Substitutions in a nanobody against a Bacteroidaceae carboxypeptidase-like regulatory domain

The target was a carboxypeptidase-like regulatory domain-containing protein from Bacteroidaceae, possibly a single domain of it.

Target sequence: MVVAANESSSPHADAIESILQQKTINGKVLDATGEPIIGANVLVKGTTNGTITDIDGKFTLNVPTECVLQISYIGFNTQEIKVTS

Starting nanobody, numbered sequentially along the chain: QVQLVESGGGLVQAGGSLRLSCAASGRTSSILGYGWFRQAPGKEREFVAVVIIALDFTDYAHSVKGRFTISRDNAKNTVYLQMNSLKPEDTAVYYCAVHVRETATTFYDYWGQGTQVTVSS

Co-folded model of the target and the binder:
């Protein structure tokens, strides 16, 4: 299971983001053959903040600037990805 | 928090059919997906089929596509695997699994004990 994530941010959320130090990330979850994993759970570790991957294996999530993402899917060991500033 | 009981395995001639059942009980409202996996002697456990509830999405291992069909009955919390055109290489212990939201912040897989499918030539 391979996860790639990129940062993006919204200029119109500046008041909330300045208080919480958050950013929007985009990513994609693939199996070992490069095929998208559809319906994988993506969660900020230790929180209820999460989403699932779509039909293309993609996800979008607003996260703290430093956090750990947990990627889980039936039959796979949970994978953890560190997100840094 | 979820218990799974598989049934429907047995001995069948090549070209035959079997239908496996997996009944889930316990905290079934937390189930996010059902899967079938199998393990033949001396081999690693391999994926067979999955249904992702939130997306109403099903998928299959390439080796079984067109021959096996996963389906489920929401009212009974039961998932099925219809296996047609069985081949000796389909011989394995078949496992039902569920992916659940275990707590507000965690996920977990529950597995059944397995049911033996033997396909003779």
């Amino acid at each position: 299971m391979v996860v790639a994530a990129n940062e993006s941010s919204s200029p119109h959320a500046d008041a909330i983001e300045s208080i919480l130090q958050q950013k929007t990330i985009n990513g994609k979850v693939l199996d070992a053959t490069g095929e998208p994993i559809i319906g994988a759970n993506v969660l900020v570790k230790g929180t209820t903040n999460g989403t699932i991957t779509d039909i293309d294996g993609k996800f979008t999530l607003n996260v703290p600037t430093e956090c750990v993402l947990q990627i889980s899917y039936i039959g796979f060991n949970t994978q953890e990805i560190k997100v840094t500033s | 928090q979820v218990q799974l009981v598989e049934s429907g395995g047995g001995l069948v001639q090549a070209g035959g059919s079997l239908r496996l059942s997996c009944a889930a009980s316990g905290r079934t409202s937390s189930i996010l997906g059902y899967g079938w996996f199998r393990q033949a002697p001396g081999k690693e456990r391999e994926f067979v089929a999955v249904v992702i509830i939130a997306l109403d999405f099903t998928d299959y291992a390439h080796s079984v596509k067109g021959r096996f069909t996963i389906s489920r009955d929401n009212a009974k919390n039961t998932v099925y695997l219809q296996m047609n055109s069985l081949k000796p290489e389909d011989t394995a212990v078949y496992y039902c699994a569920v992916h659940v939201r275990e707590t507000a912040t965690t996920f977990y897989d529950y597995w059944g004990q397995g049911t033996q499918v033997t396909v003779s030539s």

Every structure and binding outcome described here was predicted by computation, and none was measured.

The starting nanobody served as the current lead, and the first design gave it G33S in CDR1. Carrying this substitution, the complex appeared far less stable in the prediction. Binder G33 had only grazed target I74, and with serine the nanobody could not be placed reliably on the target. So light a contact did not explain the loss, and the substitution was set aside.

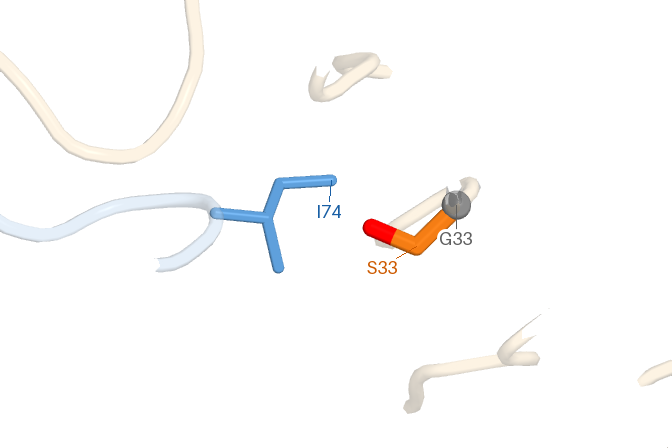
G33S near target I74, laid onto the earlier design's pose, with the old side chain in gray, the new one in orange and target residues in blue. Throughout, dashed lines are the polar contacts of just the one model drawn; the text follows the consensus of the predictions, so the two can differ.

Were the binder to take on L55R in CDR2, the predicted result would be a large loss of binding. The leucine had rested against target I38 and I52, whereas the arginine variant found no dependable binding position. A charged side chain may have been a poor partner for these isoleucines, though there were no new contacts to check that against.

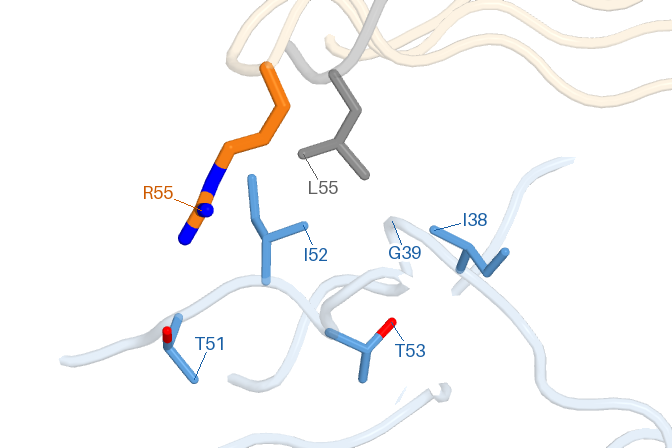
L55R with target I38, G39, T51, I52 and T53.

The double mutant with G33S and, in CDR2, F57Y was expected to bind far less avidly than the current lead. Binder F57 had lain against target I38 and I55, and G33 at the edge of target I74, but the variant's placement was too uncertain to interpret. Since G33S alone had fared similarly, this design said little about the tyrosine.

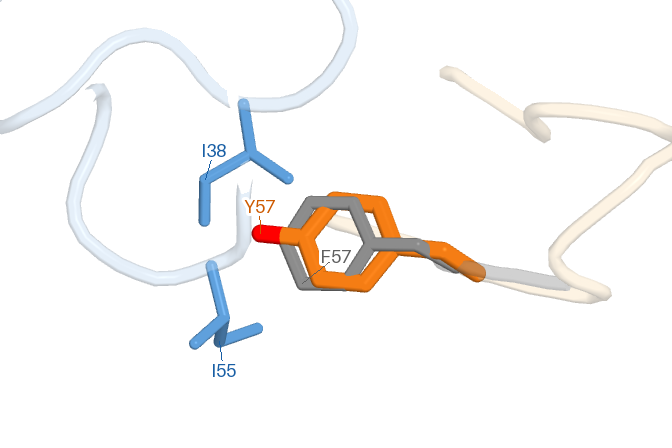
F57Y, laid onto the earlier design's pose, with target I38 and I55.

With H99F in CDR3, the modelled complex appeared much less stable than that of the current lead. The histidine had hydrogen bonded to target strand residues N41 and S72 while fitting against S72, Y73 and I74. Phenylalanine offers a ring but no hydrogen-bonding atoms, and no trustworthy arrangement emerged with it. The site probably needed a side chain that could both pack and make polar contacts.

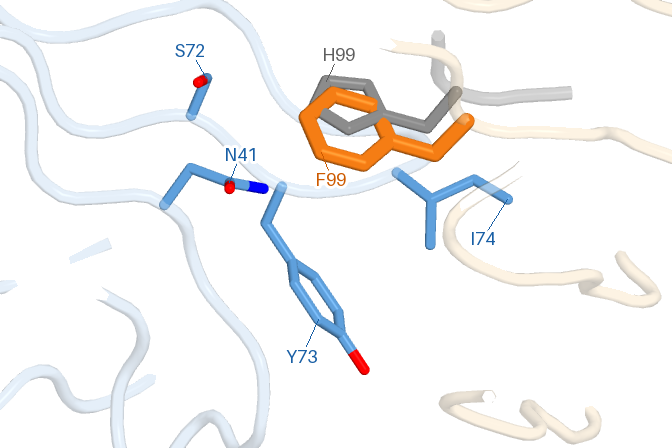
H99F with target N41, S72, Y73 and I74.

Giving the binder F57Y together with Y108T in CDR3 led to a predicted improvement in binding. Y57 lay against target I38 and I55 as the phenylalanine had, and neither tyrosine nor threonine at binder position 108 touched the target consistently. Elsewhere, binder L55 lost its packing with target I38, and binder H99 its hydrogen bond to target N41. The contacts did not account for the gain, and neither substitution could be credited alone. Both were carried forward in what became the current lead.

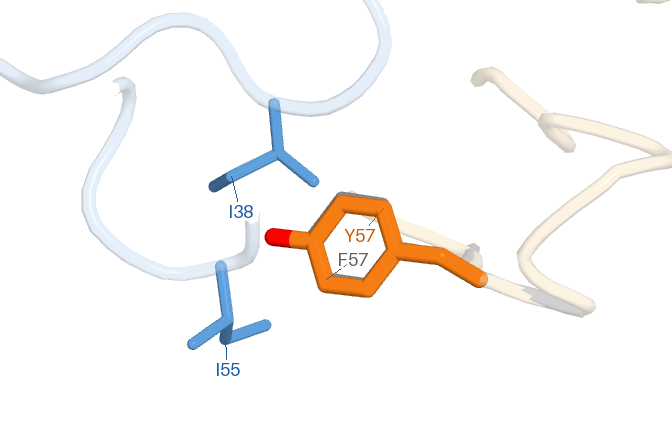
F57Y with target I38 and I55.

On this background, the L55R mutant was expected to bind less avidly than the current lead. The leucine had been in contact with target I52. Arginine kept that contact and added hydrogen bonds to the backbone of target I52 and T53. Those bonds may not have repaid the cost of taking a flexible, charged side chain out of water, and the leucine stayed.

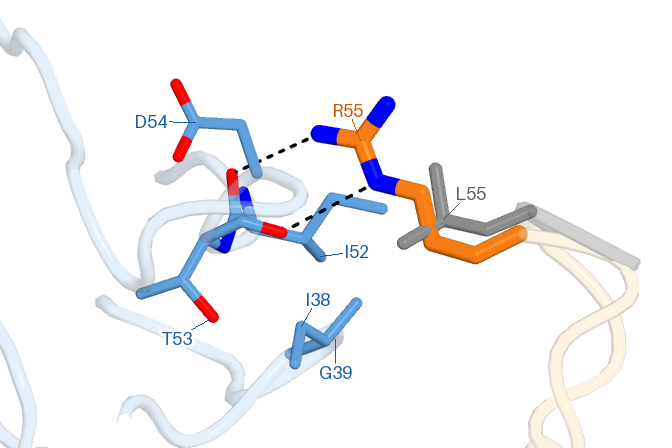
L55R with target I38, G39, I52, T53 and D54.

Carrying R101V in CDR3, the complex was computed to be far less stable than that of the current lead. The arginine had only brushed target L43 and T48, and the shorter, branched valine made no lasting contact. The loss was out of proportion to those contacts, suggesting that the arginine contributed in another way, perhaps through its charge or by supporting the shape of CDR3.

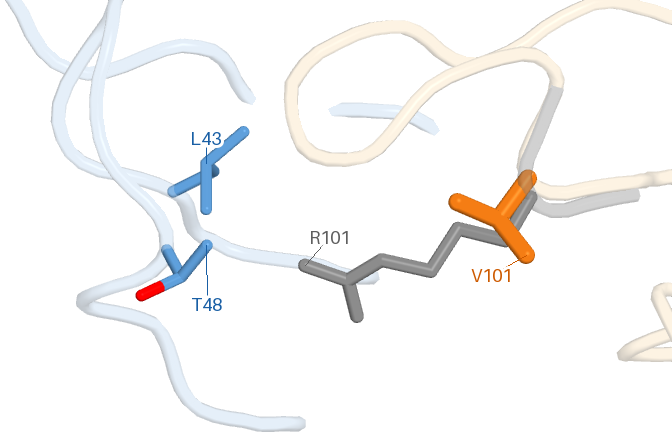
R101V with target L43 and T48.

Were the current lead to take on both L55R and the CDR3 substitution A104V, a loss of binding would be expected. Where leucine had met target I52, R55 reached target I38, I52 and D54 and again hydrogen bonded to the backbone of I52 and T53. Binder A104 had skimmed target loop residues T47 and T48, and the larger valine settled against T48. Despite the added contacts, the pair fell behind as L55R alone had, and neither was kept.

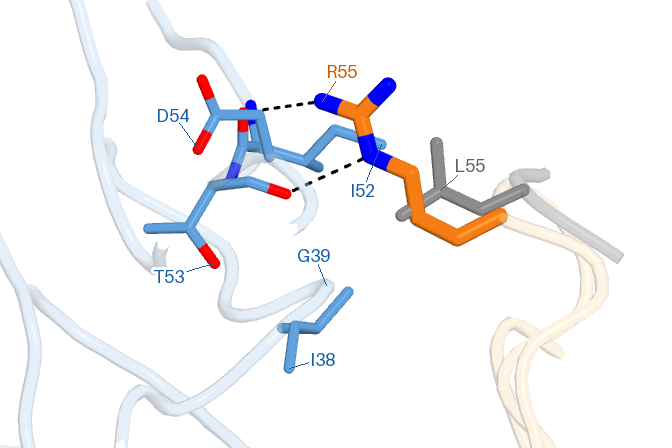
L55R with target I38, G39, I52, T53 and D54.

The G33S mutant, now built on the nanobody carrying F57Y and Y108T, was predicted to bind more avidly than the current lead. Serine touched target I74 as lightly as glycine had, so the contacts offered no explanation. Serine restricts the backbone more than glycine does and may have steadied CDR1, but any such benefit depended on the rest of the sequence, since the same substitution had fared badly in the starting nanobody. G33S joined the current lead.

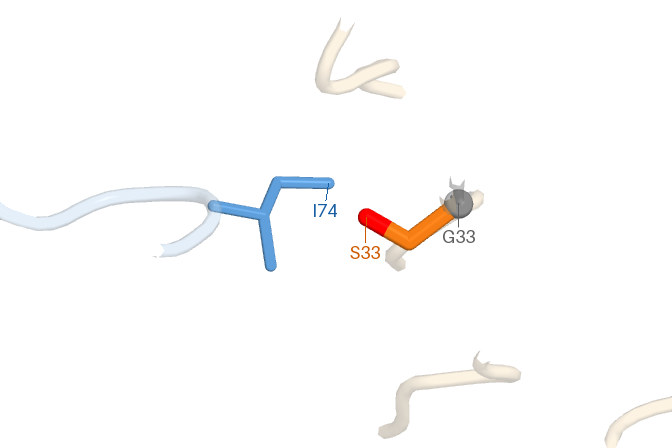
G33S with target I74.

With R101G and T105R together in CDR3, the modelled complex appeared less stable than that of the current lead. Glycine gave up the faint contacts of binder R101 with target L43 and T48. Binder T105 had sat against target loop residues G46 and T47, while the longer arginine retained only T47. Both substitutions thinned the contact with this part of the target, but their shares of the loss could not be separated here.

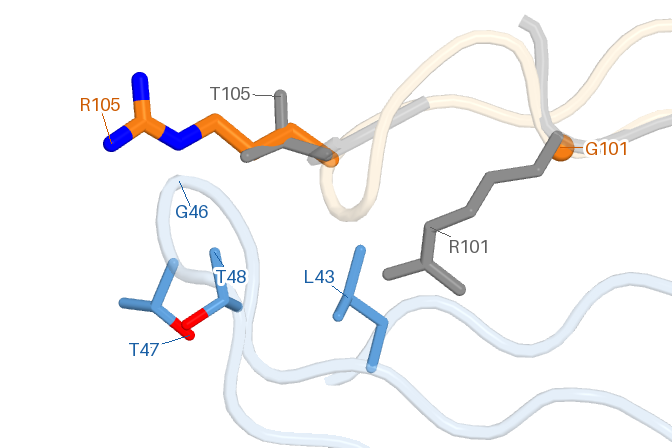
T105R and R101G with target L43, G46, T47 and T48.

Introducing Y57L and A104G into the binder resulted in a predicted loss of binding. The tyrosine ring had lain against target I38, which leucine hardly reached. Binder A104 had been marginally in touch with target T47 and T48, and glycine was just as marginal at L43 and T47. A broad ring may have covered I38 better than leucine could, although extra CDR3 flexibility from the glycine was also a possible cause.

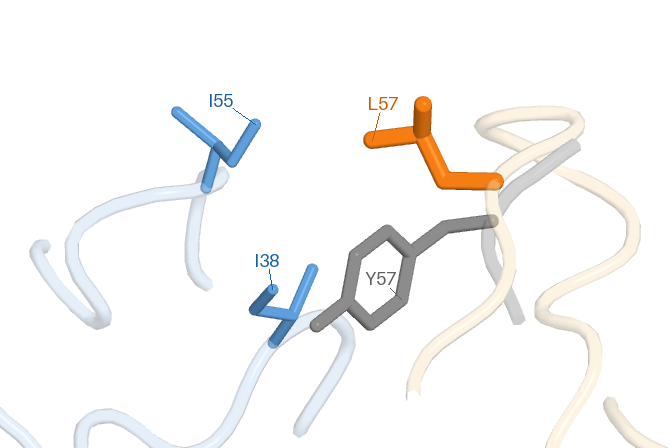
Y57L with target I38 and I55.

The G35L mutant, altered in CDR1, was expected to bind much less avidly than the current lead. The glycine had lain just within reach of target I74, and with leucine no reliable complex was obtained. Glycine's lack of a side chain probably left room for I74 among the surrounding binder residues, and leucine may have filled that space.

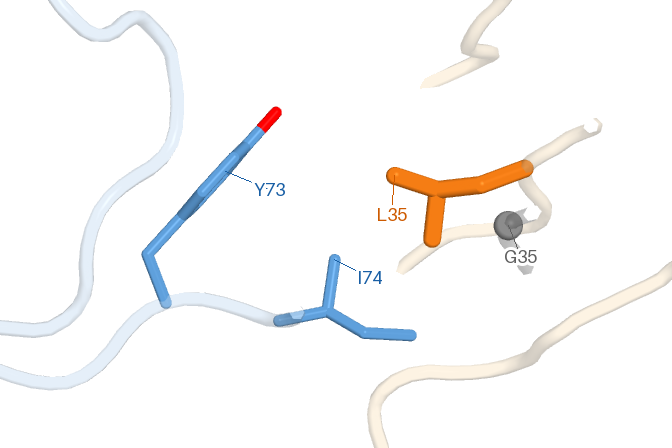
G35L with target Y73 and I74.

Carrying D109E in CDR3, the complex appeared less stable in the prediction than that of the current lead. Like the aspartate, glutamate lay against target I74 and hydrogen bonded to the backbone of target G75. Binder H99, however, gained packing with target N41 and lost it with Y73. The charge was unchanged, so the extra length may have shifted CDR3 or made the same hydrogen bond costlier to hold.

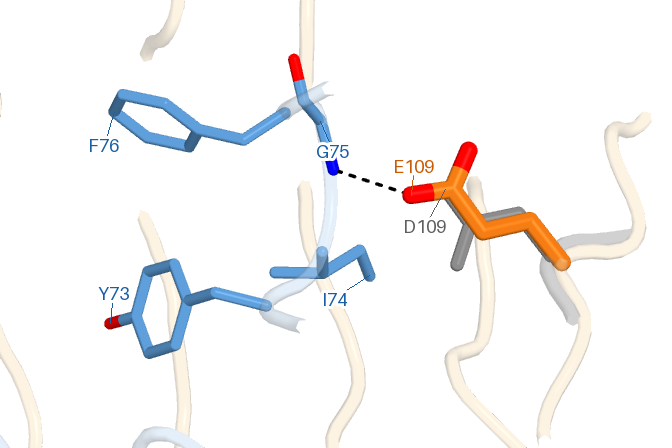
D109E with target Y73, I74, G75 and F76.

Were the binder to take on Y34F in CDR1 and A97G in CDR3, predicted binding would be about unchanged. Binder position 34 grazed target I74 with or without its hydroxyl. Removing the methyl group of A97 reduced its packing with I74 to a light touch, while binder framework residue W111 gained contact with I74, possibly compensating. The current lead was retained.

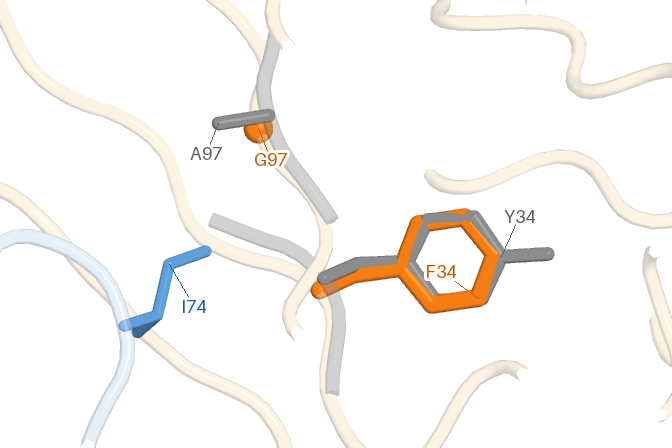
A97G and Y34F with target I74.

The R101G single mutant was expected to bind far less avidly than the current lead. As with valine, the light contacts with target L43 and T48 disappeared, which strengthened the inference that the arginine mattered beyond what it touched. The loss was greater than when T105R had accompanied R101G, so a nearby arginine may have partly stood in for the missing one.

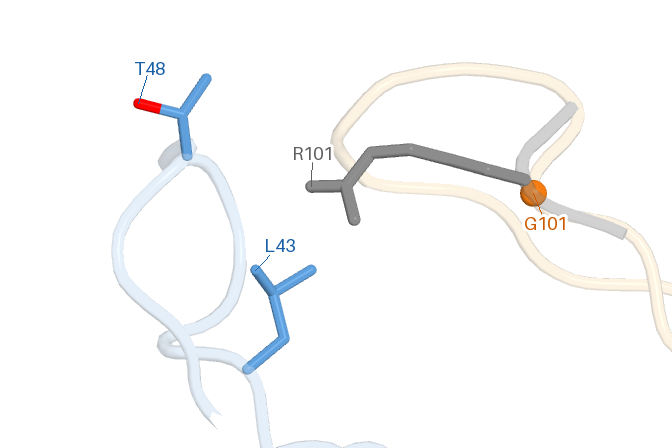
R101G with target L43 and T48.

With D109T, the computed complex appeared less stable than that of the current lead. Threonine preserved the hydrogen bond to the backbone of target G75 but lost the aspartate's contact with target I74, along with its charge. Taken with the glutamate result, this suggested that the hydrogen bond was not sufficient, and that aspartate's particular length and shape suited this target loop.

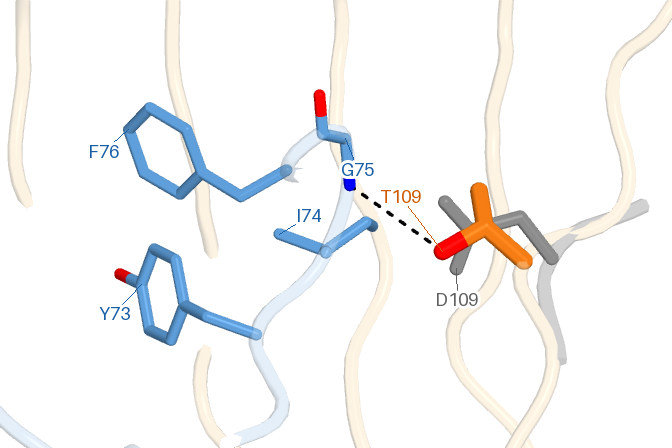
D109T with target Y73, I74, G75 and F76.

Adding L55I and R101S to the binder brought a large predicted loss of binding. In the current lead, L55 only skirted target I38, G39 and T53, and isoleucine was similarly loose against target I38, G39 and I52. S101 had no persistent target contact where arginine had brushed L43 and T48, and binder T105 lost its packing with target G46. The result resembled the other replacements of R101, but the effect of L55I was not isolated. Neither substitution was kept.

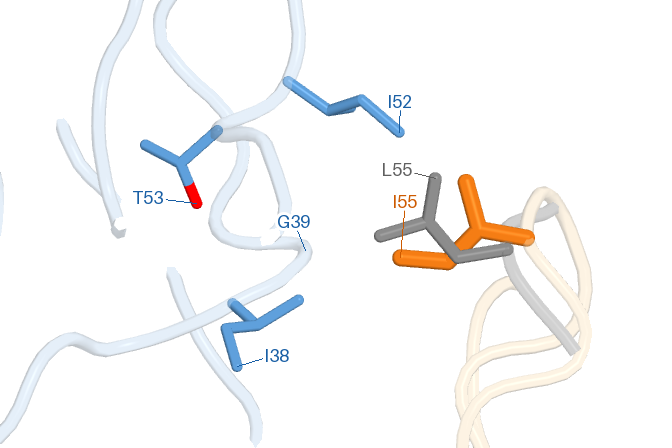
L55I with target I38, G39, I52 and T53.

The best design overall carried G33S, F57Y and Y108T. It was predicted to bind far better than the starting nanobody, with moderate confidence in the modelled interface.

Final sequence: QVQLVESGGGLVQAGGSLRLSCAASGRTSSILSYGWFRQAPGKEREFVAVVIIALDYTDYAHSVKGRFTISRDNAKNTVYLQMNSLKPEDTAVYYCAVHVRETATTFTDYWGQGTQVTVSS

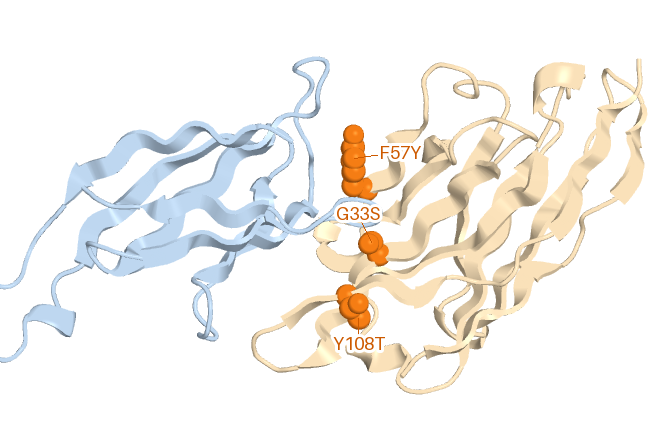
The whole final complex, with the target in pale blue, the binder in pale orange and the side chains that differ from the start as orange spheres.

For this target, the predictions favored a binder that closely surrounded the loop formed by target Y73, I74 and G75. Binder framework residues F37 and W111 supplied aromatic surface there, A97 sat against I74, and the binder's I52 met target G39 and Y73. Position 35 did better as glycine than as bulky leucine. Position 99 favored histidine, a ring able to hydrogen bond to target S72, and position 109 favored aspartate, which both touched I74 and bonded to the G75 backbone. Toward the edges, the preferred binder had an aromatic residue at 57 against target I38, F107 against target N41 and L43, and T105 against target G46 and T47, although these preferences were not tested in isolation.

The predictions also favored keeping arginine at binder position 101 despite its slight contacts, and favored serine at 33 only once Y57 and T108 were present. They argued against arginine at 55, leucine at 35, phenylalanine at 99, glutamate or threonine at 109, and a short, uncharged residue at 101. Extra contacts alone were not a dependable guide to better predicted binding.